Biochemist: Our target is a DUF6950 domain-containing protein from Hyphomicrobiales, possibly just one domain of it, and the binder is a nanobody.

Target sequence: MSRAGALAAFLKPFAEKPVEWGIDDCTAVCARWLWQNGHAFELPIYRTRREAQAIIIRHGGLVATWDALLPTSIGERIGSPELGDIGIIDTRRYGPIGIIVAEGGVCLWREEHGGFHWIKPRDFLKVWALPE

Starting nanobody: QLQLVESGGGLVQAGGSLRLSCTASGSAFLMGWFRQGPGKEREFVASIDVSWGDDVYVDSVKGRFTISRDNAKNTLYLQMNSLKSEDTAVYYCAALAFSGGHQRHHWGKGTRVTVSS

This is the structural model for those sequences.
């Protein structure tokens, strides 16, 4: 039972599922991944992009939001990102977004209409380590 | 506070079957089962999205375990077939639900399953 196999199984239900804000958007899907791995990422209630943005603004940005909501047991990754870690990258079109780190340094970006976009970011705003 | 109450655990011979139940006192949007074997850490077994109906299983139980839910009774089930000694564990019902303005993790007290040879 590998972490790679667990992640692959985790991704399958989303392949054709449109994003449902507060349930499986780019932040919420990371919270579901942590839940499956026995860790808390307890998000406030939101149901729209606009409501999510309001939460982010109140915390002072997406990184600050994740820092405020993640438990202390989920600390910053020291060194290179590892498979299963969660993180935030900056995008030109959408600004900061949440991602899950996959095999080979590829990151999984939750797609609005279904599934995940696979990217190799140049830089991360922050990465949090999935505990063993 | 959301309460999760498990039942259906017990002693069963290898190759046998058990059905676990978990009754929830309120609404959840993600429910599942974790287990903790002797001397081991708690591990994920299976989950079901309450609205979407999709399920996820750990590889070691695929084809043997089936997670399901009766929405009217607010009850989660785990049908466990072809049981093996390595399935021996305390099984915990778990949920992700909205409480106090946030989504919160909830755990049951667990139900013990022992699989004998």
């Amino acid at each position: 039972m590998s972490r790679a196999g667990a992640l692959a199984a985790f991704l399958k239900p989303f392949a054709e599922k449109p994003v449902e804000w507060g349930i499986d958007d780019c932040t919420a899907v990371c919270a579901r991944w942590l839940w499956q791995n026995g860790h808390a990422f307890e998000l406030p209630i939101y149901r729209t992009r606009r409501e999510a943005q309001a939460i982010i603004i109140r915390h002072g940005g997406l990184v600050a939001t994740w820092d405020a909501l993640l438990p202390t047991s989920i600390g910053e990754r020291i060194g290179s990102p590892e498979l299963g870690d969660i993180g935030i990258i900056d995008t030109r079109r959408y600004g900061p977004i949440g991602i899950i780190v996959a095999e080979g340094g590829v990151c999984l970006w939750r797609e609005e209409h279904g599934g995940f976009h696979w990217i190799k970011p140049r830089d991360f705003l922050k990465v949090w380590a999935l505990p063993e | 506070q959301l309460q999760l109450v498990e039942s259906g655990g017990g002693l069963v011979q290898a190759g046998g079957s058990l059905r676990l139940s978990c009754t929830a006192s309120g609404s959840a949007f993600l429910m599942g089962w974790f287990r903790q074997g002797p001397g081991k850490e708690r591990e994920f077994v299976a989950s079901i999205d309450v609205s979407w109906g999709d399920d996820v299983y750990v590889d070691s139980v695929k084809g043997r375990f089936t997670i399901s839910r009766d929405n009217a009774k607010n009850t989660l089930y785990l049908q466990m077939n072809s049981l093996k000694s390595e399935d021996t564990a305390v099984y915990y019902c778990a949920a992700l639900a909205f409480s106090g303005g946030h989504q919160r993790h909830h755990w049951g007290k667990g139900t013990r399953v022992t699989v004998s040879s």

What is the site like?

Structural biologist: It combines target helix residues, including P13, R32 and W35, with loop residues such as I23 and E42 through I45. Numbering is sequential along each chain, not an antibody scheme. All structures, and all judgments of whether binding rises, falls or holds, are computed rather than measured.

Biochemist: The starting nanobody is our baseline. Its L30 rests against target R32 and W35, and its D54 against target P13. Does the variant with L to K at position 30 and D to Q at position 54 enhance binding?

Structural biologist: No, it greatly reduces predicted binding, and no reliable complex emerges. Lysine might be repelled by target R32, but either substitution could be responsible.

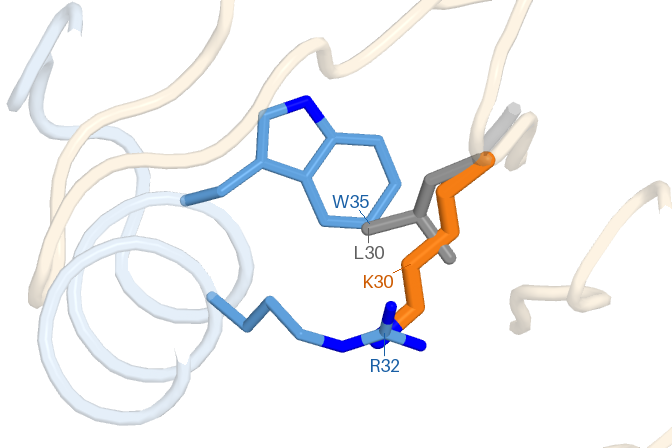
L to K at position 30, overlaid on the baseline pose, with the old side chain gray, the new one orange, and target R32 and W35 blue. Each close-up shows one of several predicted models, with close polar atoms joined by dashes; some don't hold up in repeat predictions, and the text doesn't count them.

Biochemist: Binder W52 touches target K17, and binder G101 forms a backbone hydrogen bond with target I45. Suppose W to E at position 52 and G to Y at position 101 were present. Would this be a poorer binder?

Structural biologist: Yes, a far poorer one is predicted, with no dependable pose. Losing aromatic surface or glycine's backbone freedom could each explain it.

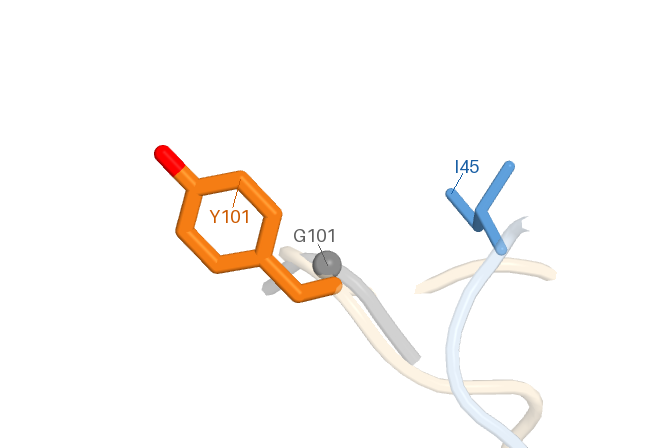
G to Y at position 101, with target I45.

Biochemist: Binder H105 lies against target W35 and A40, with a backbone hydrogen bond to E42. Should I expect H to T at position 105 to boost binding?

Structural biologist: No, expect little change. Threonine keeps contact with target W35 and hydrogen-bonds to it, perhaps offsetting the lost contacts. The baseline keeps histidine.

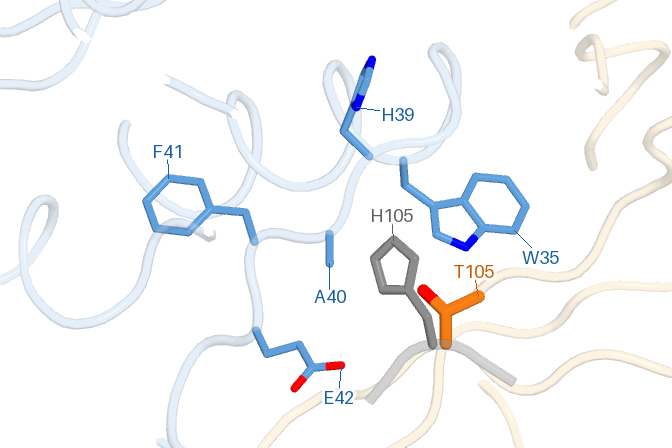
H to T at position 105, with target W35, A40 and E42.

Biochemist: Is binding diminished if that same histidine beside target W35 changes instead from H to F at position 105?

Structural biologist: Yes, sharply diminished in the prediction, and the nanobody's placement is uncertain. Histidine and threonine both have polar side chains, so a bulky, wholly nonpolar ring may fit badly.

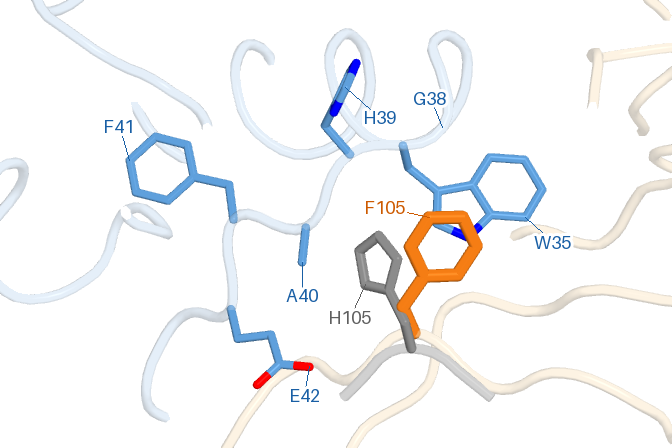
H to F at position 105, with target W35, A40 and E42.

Biochemist: Binder H102 sits on target L43 and P44. Is the variant with H to Y at position 102 predicted to bind more strongly?

Structural biologist: Yes, it appears to, and it becomes the baseline. Tyrosine touches the same residues, so the contacts alone don't explain the gain. Its larger ring may cover this nonpolar patch better.

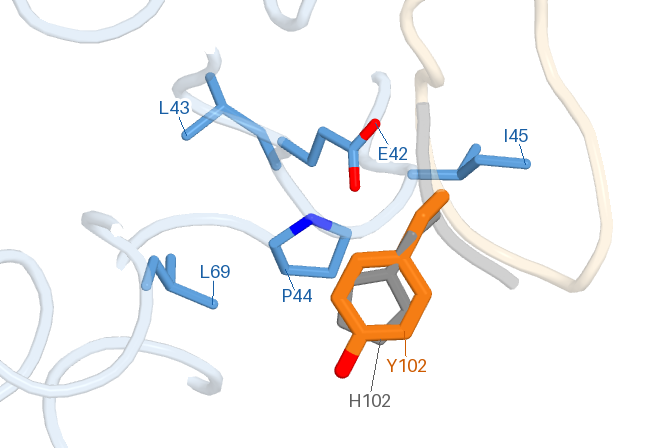
H to Y at position 102, with target L43 and P44.

Biochemist: Binder F29 contacts target I23, and binder L96 contacts target W35. Could F to A at position 29 with L to Y at position 96 weaken the interaction?

Structural biologist: Yes, it is expected to weaken it severely, leaving no convincing complex. Alanine may give up hydrophobic contact, or tyrosine may crowd target W35.

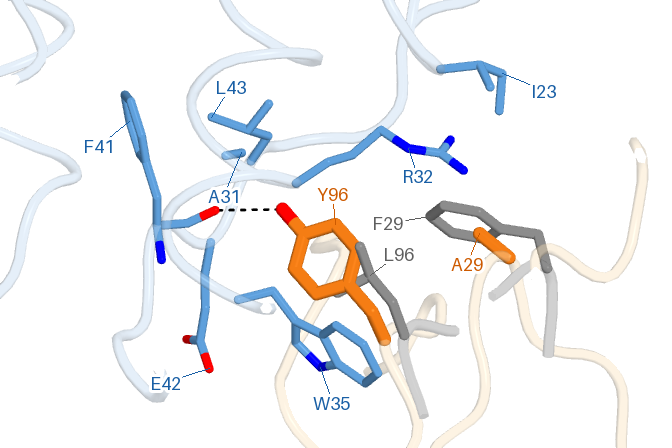
F to A at position 29 and L to Y at position 96, with target I23, R32 and W35.

Biochemist: Binder F98 touches target I23 and I45. Binder Q103 touches target E42 and L43, pairing backbones with the latter. Does F to R at position 98 with Q to R at position 103 enhance binding?

Structural biologist: No, predicted binding drops steeply, with no trustworthy pose. Two long, charged side chains probably suit these largely hydrophobic neighbors poorly, though their effects can't be separated.

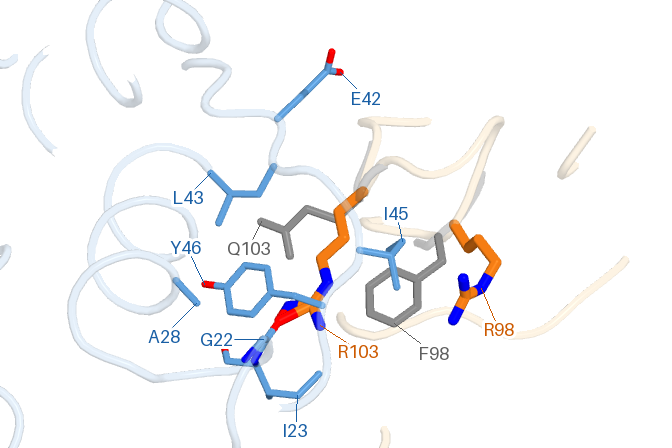
F to R at position 98 and Q to R at position 103, with target I23, L43 and I45.

Biochemist: Binder G32 only grazes target W35. Suppose G to I at position 32 were present. Would the nanobody become a poorer binder?

Structural biologist: Yes, much poorer by prediction, and it finds no reliable placement. There may be no room for a branched side chain.

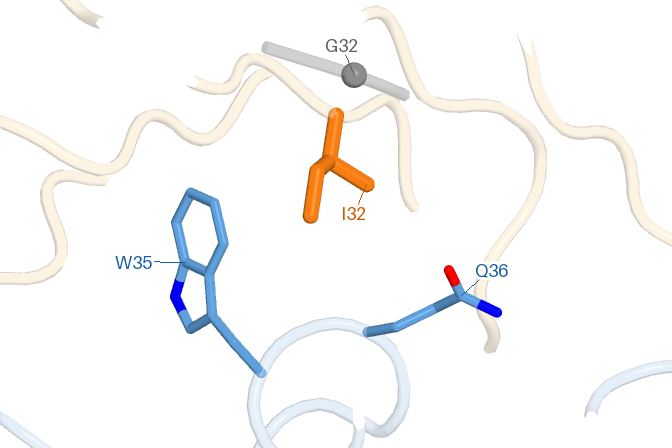
G to I at binder position 32, with target W35 and Q36.

Biochemist: Back to binder L30, against target R32 and W35. Should I expect L to I at position 30 to boost binding?

Structural biologist: No, expect a large decline. Isoleucine touches the same residues, so the contacts offer no explanation. Branching nearer the backbone may disturb the local fit.

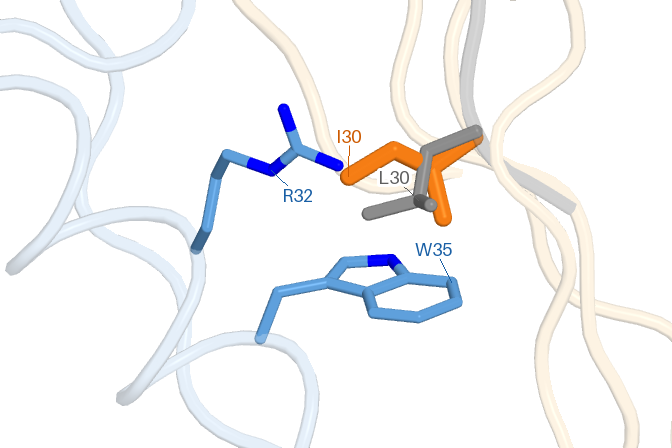
L to I at position 30, with target R32 and W35.

Biochemist: Binder M31 brushes target W35, and binder D49 forms a salt bridge with target R32. Is binding diminished with M to F at position 31 and D to G at position 49?

Structural biologist: No, predicted binding is enhanced, and this becomes the baseline. F31 also just brushes W35, and G49 has no stable contact. Binder F29 and L96 now reach target R32, and binder W52 reaches target I23. Meanwhile, binder F98 and R104 lose their packing against target I23 and E42, respectively. Removing the aspartate may let R32 settle against other side chains, but this pair doesn't isolate that.

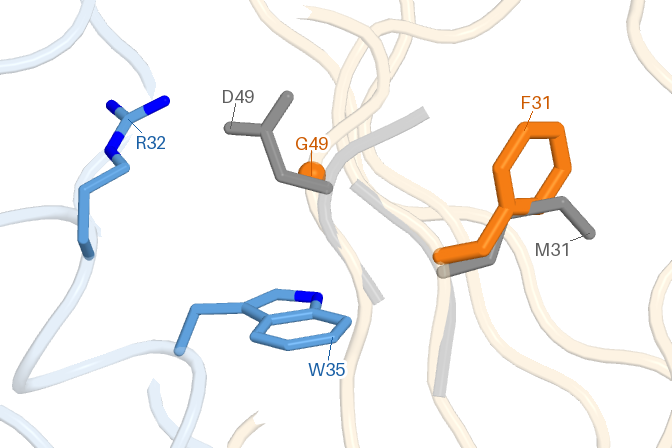
M to F at position 31 and D to G at position 49, with target R32 and W35.

Biochemist: Binder V56 touches target A9 and P13. Binder Q103 now hydrogen-bonds to target R32 and the backbones of G22 and L43. Is V to T at position 56 with Q to R at position 103 predicted to strengthen binding?

Structural biologist: No, it appears far weaker. T56 loses target P13. R103 keeps the backbone bonds and reaches target A28, but loses R32. Binder F29 and L96 also lose R32, although binder L30 gains it and D54 forms a salt bridge with it. The added positive charge may displace that arginine, but threonine could contribute too.

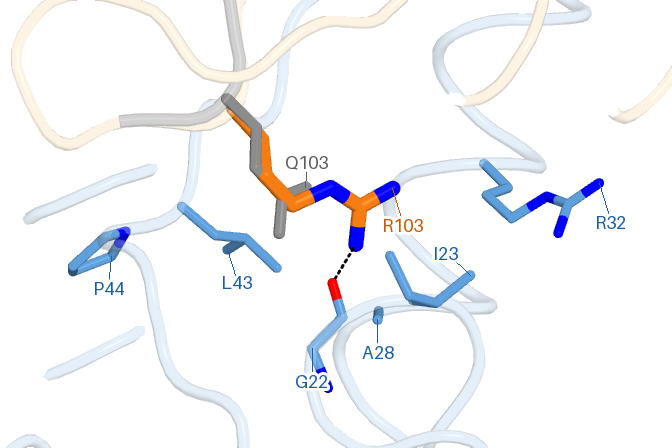
Q to R at position 103, with target G22, A28, R32 and L43.

Biochemist: Binder D54 and V56 both touch target P13, and V56 also touches A9. Could D to S at position 54 with V to Y at position 56 weaken the interaction?

Structural biologist: Yes, the prediction is weaker binding. S54 has no lasting contact, and Y56 keeps only P13. Tyrosine may be too large to nestle against the helix, though neither substitution is isolated.

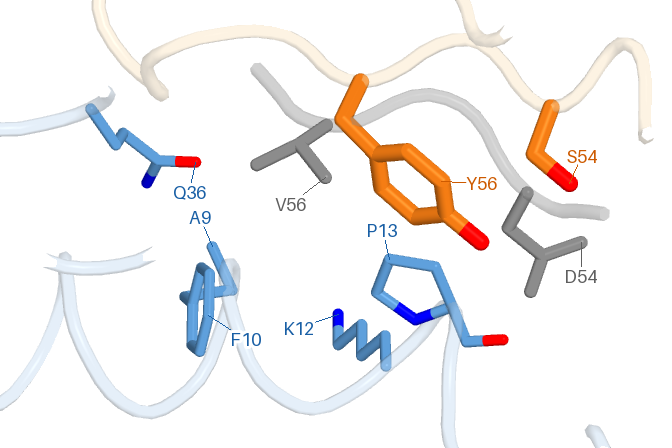
D to S at position 54 and V to Y at position 56, with target A9 and P13.

Biochemist: Binder G49 makes no consistent target contact. Does G to D at position 49 enhance binding?

Structural biologist: No, it greatly reduces predicted binding. The salt bridge with target R32 returns, but binder F29 and L96 lose R32, and binder W52 loses target I23. This isolates glycine's advantage: the bridge seems to cost more in packing than it repays.

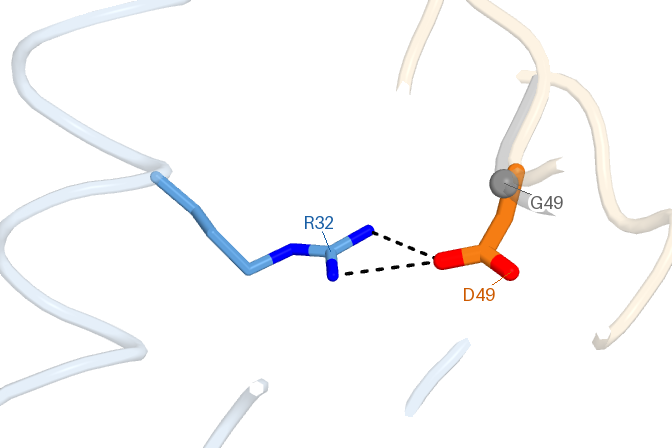
G to D at position 49, with target R32.

Biochemist: Binder Q103 has those hydrogen bonds to target G22, R32 and L43. Suppose Q to L at position 103 were present. Would we have a poorer binder?

Structural biologist: Yes, a much poorer one is expected, with no credible pose. Leucine is similar in size but cannot form side-chain hydrogen bonds, which suggests that the amide matters.

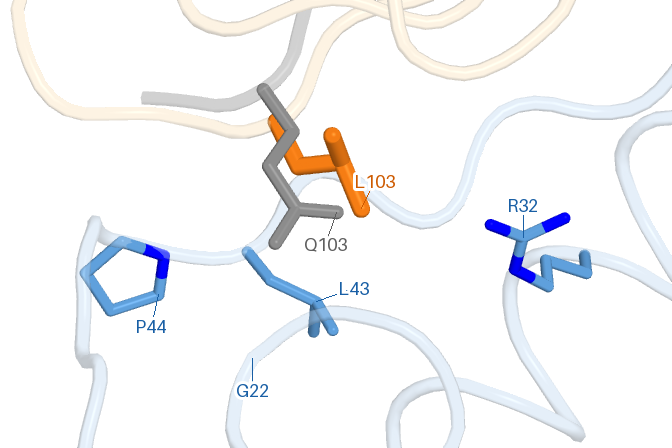
Q to L at position 103, with target G22, R32 and L43.

Biochemist: Binder F31 skims target W35, and binder D54 rests on target P13. Should I expect F to M at position 31 with D to S at position 54 to boost binding?

Structural biologist: Yes, a large boost is predicted, making this the baseline. M31 still skims W35, and S54 lightly touches target K12 and P13. Binder G53 gains a backbone hydrogen bond with target P13, while binder W52 loses target I23. Serine may let the loop settle, a benefit that Y56 perhaps masked earlier, but the restored methionine could also contribute.

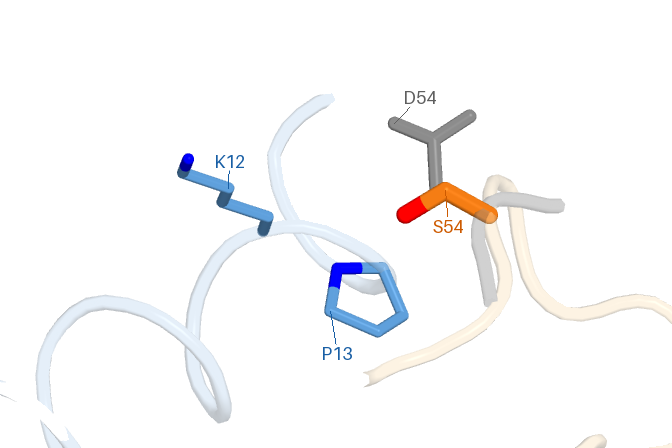
D to S at position 54, with target K12 and P13.

Biochemist: Which variant ranks best overall?

Structural biologist: That one, with predicted binding far better than the start. It carries D to G at position 49, D to S at position 54 and H to Y at position 102.

Final nanobody: QLQLVESGGGLVQAGGSLRLSCTASGSAFLMGWFRQGPGKEREFVASIGVSWGSDVYVDSVKGRFTISRDNAKNTLYLQMNSLKSEDTAVYYCAALAFSGGYQRHHWGKGTRVTVSS

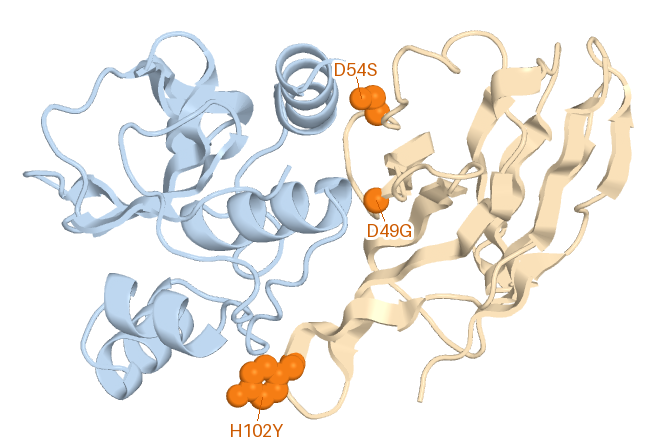
The final complex, with the target pale blue, the binder pale orange and side chains that differ from the start as orange spheres.

Biochemist: What does this target want from a binder?

Structural biologist: The predictions favor hydrophobic side chains around target W35 and R32, supplied by binder F29, L30, F34, W52 and L96, with polar histidine or threonine at 105. Along the target's L43 to I45 stretch, they favor backbone pairing through binder G101 and Q103, and aromatic rings at 98 and 102. Glutamine at 103 also supplies hydrogen bonds to target G22 and R32.

Elsewhere in the binder, they favor small residues: glycine at 32 and 49 and, less certainly, serine at 54 and valine at 56 near target P13. They disfavor isoleucine at binder positions 30 and 32, leucine and probably arginine at 103, phenylalanine at 105, and aspartate at 49, despite its salt bridge.